# Side-chain swaps in a minibinder against a YHS domain-containing protein

A phenylalanine, set just after a proline in a surface loop, is the landmark of this site on a YHS domain-containing protein. Side chains from two helices of a 92-residue minibinder gather around its ring. Every structure and effect described here is predicted, and none comes from measurement.

Target sequence: MNMKKITMHVVALLITQISLAQVAPVDENNLAVGGYDVVAYFSGKATKGKAAVSVVHKGATYHFSSKENKAAFRKNPEAYLPQYGGYCAWGVAEKSSKFPVDPETFKVLDGKLYLFFNGPFNGSTFNSLEPWNANEAELLTKADNNWPKIR

Starting binder: DDLLDILDGAPALKYSFLIQYLENPEASAKDPKIQRLAKQFFGKDISDGKGISKEAARKELAEAKELLEKYKDNEKLADYYEKVEELEKKYQ

This is the structural model for those sequences.
Amino acid sequence: MNMKKITMHVVALLITQISLAQVAPVDENNLAVGGYDVVAYFSGKATKGKAAVSVVHKGATYHFSSKENKAAFRKNPEAYLPQYGGYCAWGVAEKSSKFPVDPETFKVLDGKLYLFFNGPFNGSTFNSLEPWNANEAELLTKADNNWPKIR
Amino acid sequence: DDLLDILDGAPALKYSFLIQYLENPEASAKDPKIQRLAKQFFGKDISDGKGISKEAARKELAEAKELLEKYKDNEKLADYYEKVEELEKKYQ
């Protein structure tokens, strides 16, 4: 059975979409955030960490650019983890979906780290931080409401 | 935007990425951002610069076509369906 059944069930399409399109927040080596230093974001910069400076936390490996950042993470990991499991905040808000992210496209808002899809789309580039910034307060509320439902 | 609005979610990103990638796979395979997305969407490591195999491309195109068939009468998505059909011929 194929396209005819899918065409007839628009609601089932959303369920099928979730199954087909789910993207893991870690790579095949359980490396989080593409190896970017999650502490460094809070200093305003996307910085790639070093494999030699790492912590395993809840099954995921995190790389850090300095021993100081590693120590800060160990002391309070929850303070530095990206919201929404490290999935795109715009995707959670607007599509109730787990989109991959560009580790270079981020925002720290009220002490919390948000990551965003930014990549090829529709023959050009889609940077999801742009529509996020245009309607941030509303989208933040929507993402917070949606995330527990798709976690 | 139209694809995101109608398909709702990650499949729109995946299929748009697939189409754009398969139009120029060798040049695209050298871009680190493309390599990261290929791993995330298809589970494929393309860092060797050769891209995904013809067999993998056929599989992904067949899945995209199956989904897009539901929207074959939608004027805004007809172009995507046609692009997938063209790419299927290229990767036969």

That phenylalanine is target Phe121, which forms a nonpolar surface with Trp90, Phe99, Pro100, Phe117 and Pro120. Around it, target Lys95, Asp102 and Glu28 offer salt bridges. Each variant is built on the incumbent, the best design so far, and judged against it.

## p.Gln20Phe

Binder Gln20, in helix 2, rests against target Pro120 and Gly123 and hydrogen-bonds to the Gly123 backbone. What happens to predicted binding with this swap is that it goes up, and the variant becomes the incumbent.

Phe20 keeps only the Pro120 contact, while binder Lys33 gains a hydrogen bond to target Asn118. Aromatic rings pack well against proline, which probably outweighs the bond given up.

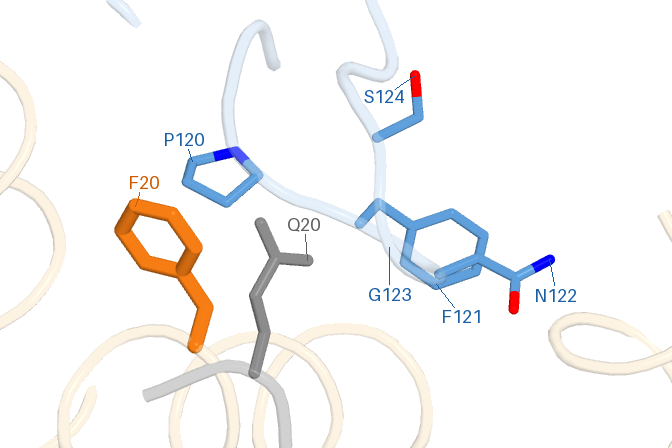
The p.Gln20Phe swap, with the old side chain in gray, the new one in orange and target Pro120 through Ser124 in blue. Only one of the repeated predictions is pictured each time, with dashes for its possible hydrogen bonds; only those that persist from model to model count as bonds in the text.

## p.Leu13His/p.Phe20His

In helix 2, binder Leu13 nestles among target Phe99, Phe117 and Phe121, and binder Phe20 covers target Pro120. Against the target, this pair makes for a far worse predicted binder and is dropped.

The histidines keep those partners, but contacts slip elsewhere, including the salt bridge from binder Lys39 to target Glu28. Burying a polar ring among phenylalanines is a likely cost, though either swap could be responsible.

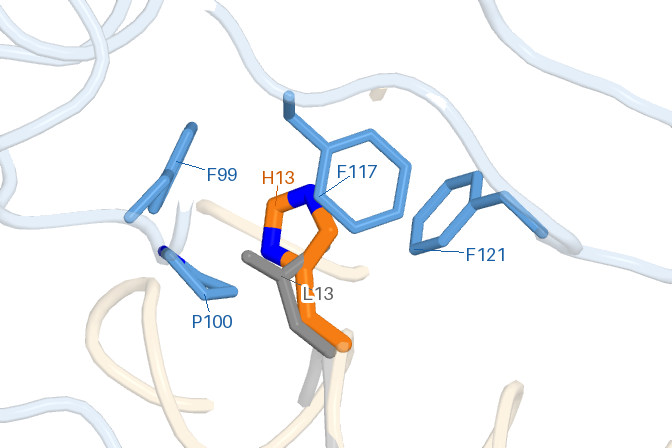
The p.Leu13His swap among target Phe99, Pro100, Phe117 and Phe121, with the old binder overlaid on the new pose.

## p.Leu13Ala/p.Tyr80Phe

Binder Leu13 fills the target's phenylalanine cluster, while Tyr80, in binder helix 6, touches and hydrogen-bonds to target Asn122. The effect of these swaps on predicted binding is detrimental, so the incumbent stands.

Ala13 falls short of target Phe117, and Phe80 has no lasting contact. An underfilled cluster is a plausible cause, but the lost hydrogen bond may contribute.

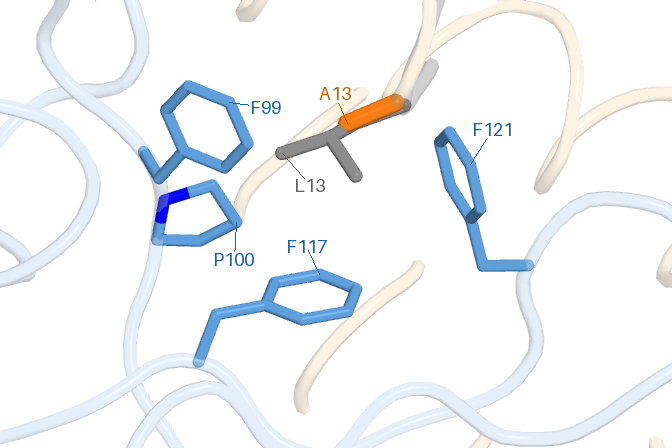
The p.Leu13Ala swap beside target Phe99, Pro100, Phe117 and Phe121.

## p.Leu4Phe

Binder Leu4, in helix 1, lies against target Trp90, Lys95, Phe99 and Phe121. With phenylalanine here, predicted binding stays about where it was, and leucine is retained.

The ring keeps these neighbors and adds target Phe126, while binder Tyr80 loses its packing against target Asn122. There seems to be room for extra bulk but little reward for it.

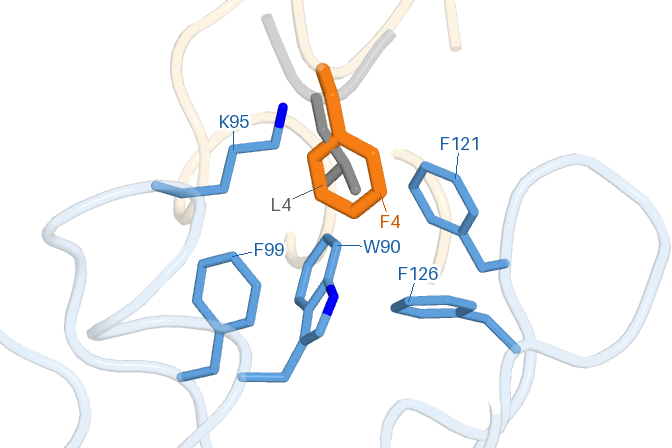
The p.Leu4Phe swap with target Trp90, Lys95, Phe99, Phe121 and Phe126.

## p.Phe17Met

Binder Phe17, in helix 2, presses on target Pro120. Methionine makes for a worse predicted binder and is not kept.

Met17 only grazes the proline, and binder Lys33 loses its hydrogen bond to target Asn118, although binder Leu4 reaches target Phe126. A flexible chain probably supports the proline less well than a flat ring.

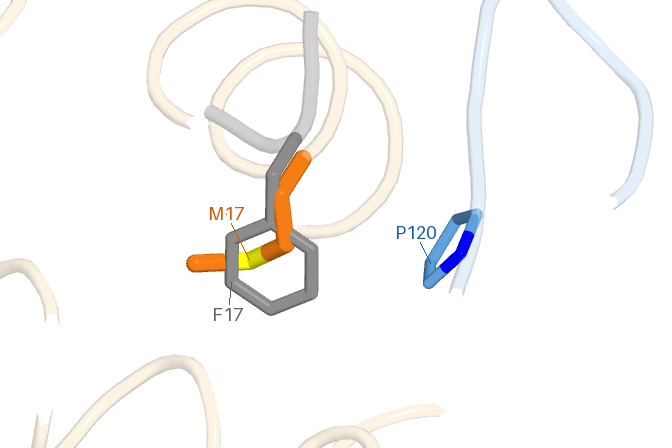
The p.Phe17Met swap at target Pro120, with the old binder overlaid on the new pose.

## p.Leu13Lys

Binder Leu13 sits among target Phe99, Phe117 and Phe121. The effect of lysine on predicted binding is severely detrimental, and leucine stays.

The complex cannot be modelled with confidence, so no new contacts can be described. The likely difficulty is that a charged group must shed water to enter a nonpolar cluster with no countercharge.

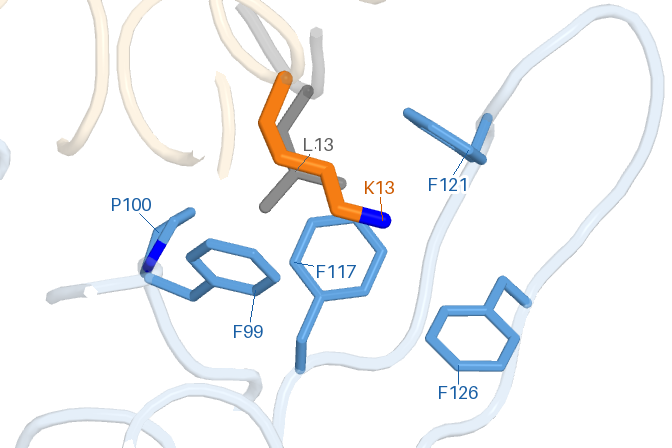
The p.Leu13Lys swap with target Phe99, Pro100, Phe117, Phe121 and Phe126.

## p.Ala10Met/p.Tyr80Phe

Binder Ala10, in helix 2, scarcely reaches target Lys98 and Phe99, and binder Tyr80 hydrogen-bonds to target Asn122. What happens to predicted binding is that it rises, and both swaps join Phe20 in the incumbent.

Met10 extends across target Val23, Phe99 and Pro100, while Phe80 makes no stable contact. Binder Leu3, Leu4 and Ala12 pick up target Asn122, Phe126 and Phe121, respectively, and binder Lys33 loses a hydrogen bond to target Asn118. Methionine covering unused nonpolar surface is the likeliest explanation, but neither swap is tested alone.

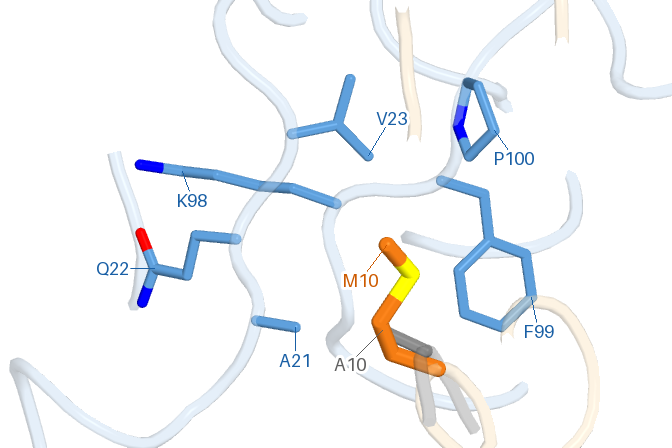
The p.Ala10Met swap near target Val23, Lys98, Phe99 and Pro100.

## p.Leu4Ile/p.Phe17Leu

Binder Leu4 now touches target Trp90, Phe121 and Phe126, and binder Phe17 still meets target Pro120. Against the target, these swaps make for a much worse predicted binder, and neither is kept.

Both new residues keep their partners, and Ile4 adds target Lys95, so the contacts do not explain the loss. Removing the ring at position 17 may matter, as with methionine, and so may isoleucine's branching next to the helix backbone.

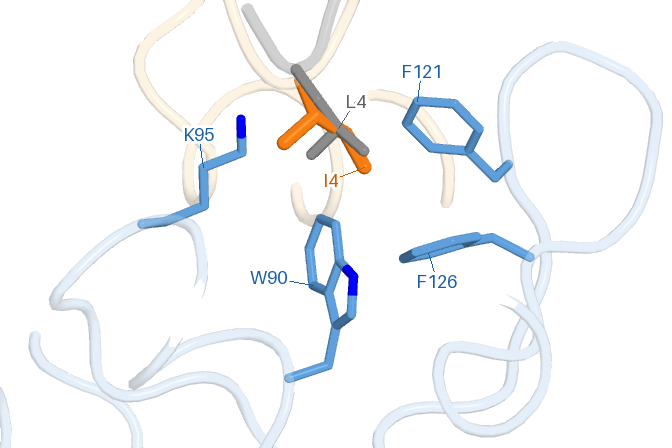
The p.Leu4Ile swap with target Trp90, Lys95, Phe121 and Phe126.

## p.Met10Ala/p.Phe20Gln

Binder Met10 spans target Val23, Phe99 and Pro100, and binder Phe20 lies on target Pro120. The effect of restoring both starting residues is strongly detrimental to predicted binding, so the incumbent holds.

Ala10 again makes only glancing contact. Gln20 hydrogen-bonds to the backbone of target Gly123 and Ser124, and binder Lys39 gains a salt bridge to target Asp27. These polar gains apparently cannot replace the nonpolar packing, perhaps because water competes for the same groups.

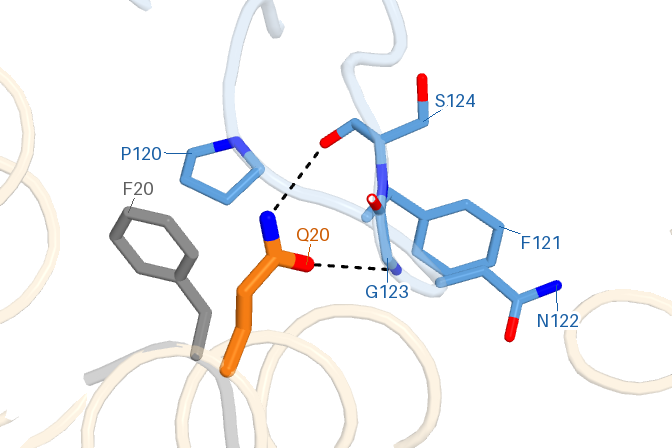
The p.Phe20Gln swap beside target Pro120 through Ser124.

## p.Gly49Ala/p.Glu63Arg

Binder Gly49, in a loop, and Glu63, in helix 5, have no persistent contact with the target. With both swapped, predicted binding essentially stays put, and the incumbent is unchanged.

Neither new residue engages the target, which probably explains the result. Binder Asp48 no longer sits near the like charge of target Glu28, with no evident benefit.

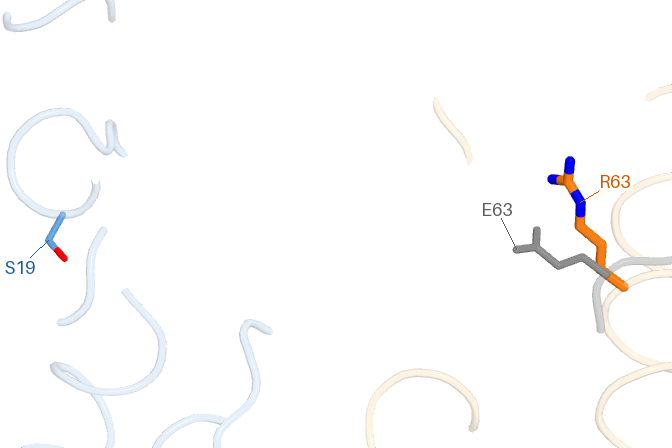
The p.Glu63Arg swap, shown with target Ser19.

## p.Leu3Ala/p.Phe41Leu

Binder Leu3, in helix 1, touches target Phe121 and Asn122, while binder Phe41, in helix 4, leans on target Pro100 and Phe117. The pair makes for a worse predicted binder and is set aside.

Ala3 merely brushes target Phe121, and Leu41 skims target Val23 and Pro100. Both smaller side chains appear to loosen the packing, though their shares cannot be separated.

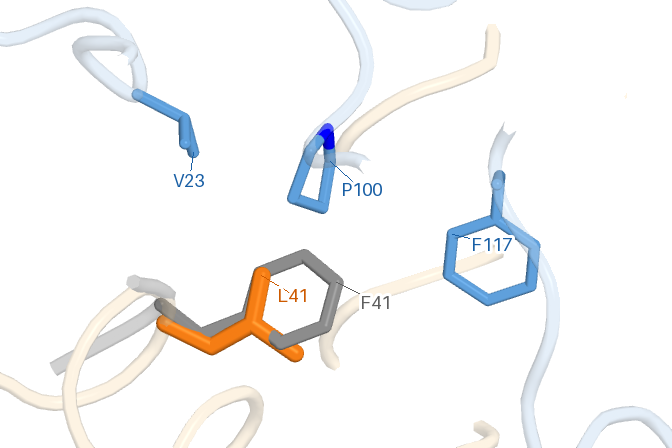
The p.Phe41Leu swap with target Val23, Pro100 and Phe117.

## p.Lys33Glu

Binder Lys33, in helix 4, forms a salt bridge with target Asp102 and a hydrogen bond to the backbone of target Asn118. The effect of this swap on predicted binding is sharply detrimental, and lysine remains.

Glu33 loses both interactions and places a negative charge beside the aspartate. Because the swap is made alone, it points clearly to this position, where attraction has probably become repulsion.

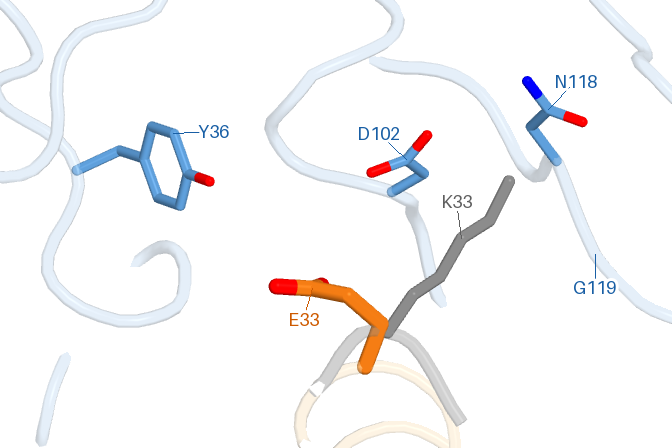
The p.Lys33Glu swap with target Tyr36, Asp102, Asn118 and Gly119.

## p.Asp5Glu/p.Phe41Met

Binder Asp5, in helix 1, pairs with target Lys95, and binder Phe41 contacts target Pro100 and Phe117. What happens to predicted binding with these swaps is that it goes down, so both are discarded.

Glu5 keeps the salt bridge and Met41 keeps both neighbors, leaving no obvious cause in the contacts. Each replacement is more flexible and may cost more to hold in place.

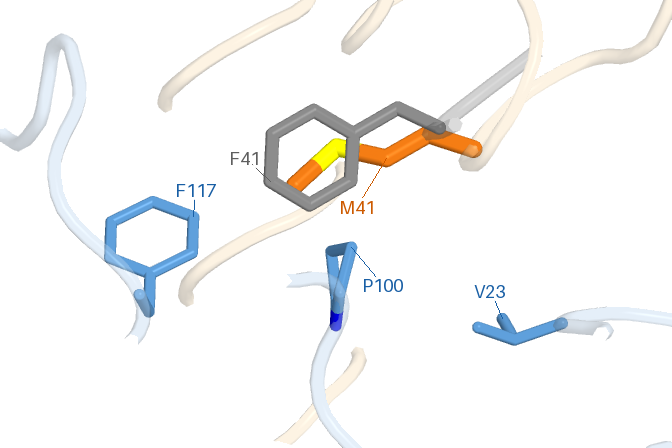
The p.Phe41Met swap beside target Val23, Pro100 and Phe117.

## p.Lys14Leu/p.Gln40Asp

Binder Lys14, in helix 2, has no regular target partner, whereas binder Gln40, in helix 4, lies along target Val23 and Pro100. Against the target, this combination makes for a far worse predicted binder and is not carried forward.

Leu14 finds target Leu20, but Asp40 loses target Val23. A short, charged side chain probably suits this nonpolar patch poorly, although removing the lysine may also hurt.

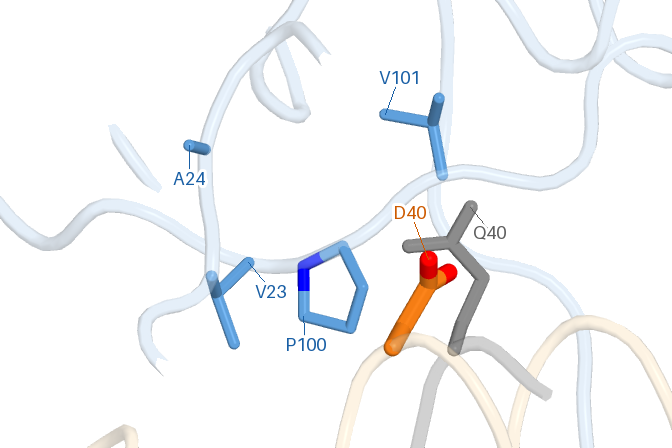
The p.Gln40Asp swap with target Val23, Ala24, Pro100 and Val101.

## p.Leu4Val

Binder Leu4 reaches target Trp90, Phe121 and Phe126. The effect of valine on predicted binding is detrimental, and the incumbent keeps leucine.

Val4 touches target Lys95 and Phe121 but misses Trp90 and Phe126, and binder Ala12 loses target Phe121. Since the larger phenylalanine is tolerated in an earlier variant, insufficient reach is a reasonable explanation.

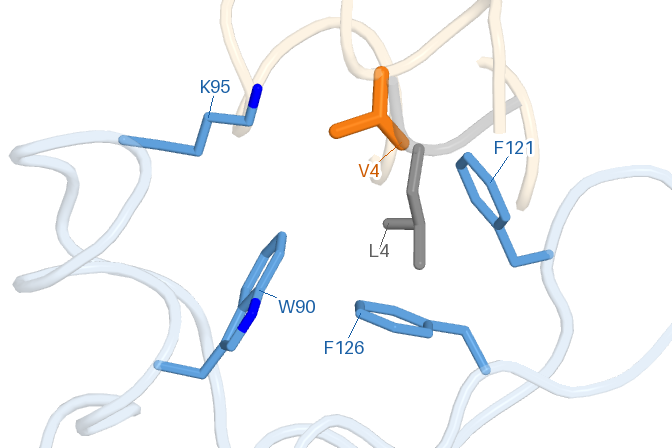
The p.Leu4Val swap with target Trp90, Lys95, Phe121 and Phe126.

## p.Met10Phe

Binder Met10 covers target Val23, Phe99 and Pro100. With phenylalanine in its place, predicted binding stays roughly level, and methionine is retained.

Phe10 keeps target Val23 and Phe99 and trades Pro100 for Ala21. Either large nonpolar side chain seems able to serve this patch.

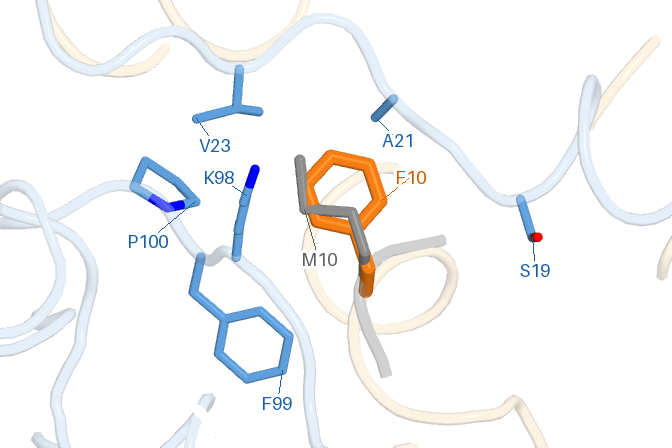
The p.Met10Phe swap near target Ala21, Val23, Phe99 and Pro100.

## The resulting design: p.Ala10Met/p.Gln20Phe/p.Tyr80Phe

The best design overall carries these three swaps. It is predicted to bind far better than the starting design, and its interface is modelled with confidence.

Final binder: DDLLDILDGMPALKYSFLIFYLENPEASAKDPKIQRLAKQFFGKDISDGKGISKEAARKELAEAKELLEKYKDNEKLADFYEKVEELEKKYQ

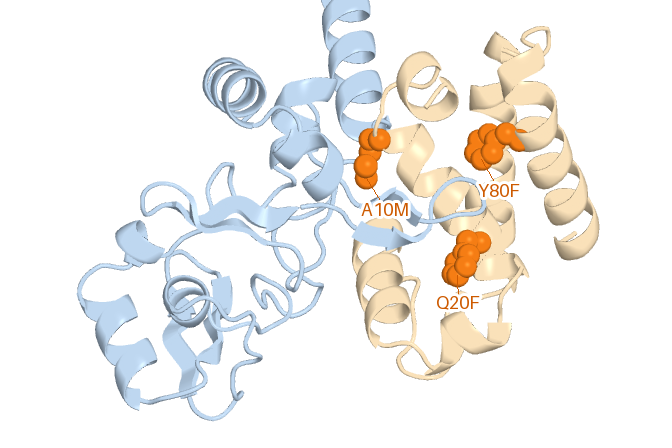
The final complex, with the target in pale blue, the binder in pale orange and the swapped side chains Met10, Phe20 and Phe80 as orange spheres.

The predictions favor a binder that covers the target's nonpolar surface closely. In binder helix 2, that means leucine at 13 for the phenylalanine cluster, phenylalanines at 17 and 20 for target Pro120, and a large nonpolar residue at 10 for target Val23 and Phe99. Binder position 4 needs the reach of leucine or phenylalanine to meet target Trp90. Binder Leu3, Gln40 and Phe41 also appear worth keeping, though that evidence comes from paired swaps.

Among charged residues, the predictions most clearly favor binder Lys33 opposite target Asp102. They disfavor an acid at that position, a charge at binder position 13, a short side chain at 4 and loss of the ring at 17, and they give no reason to trade nonpolar packing for extra hydrogen bonds.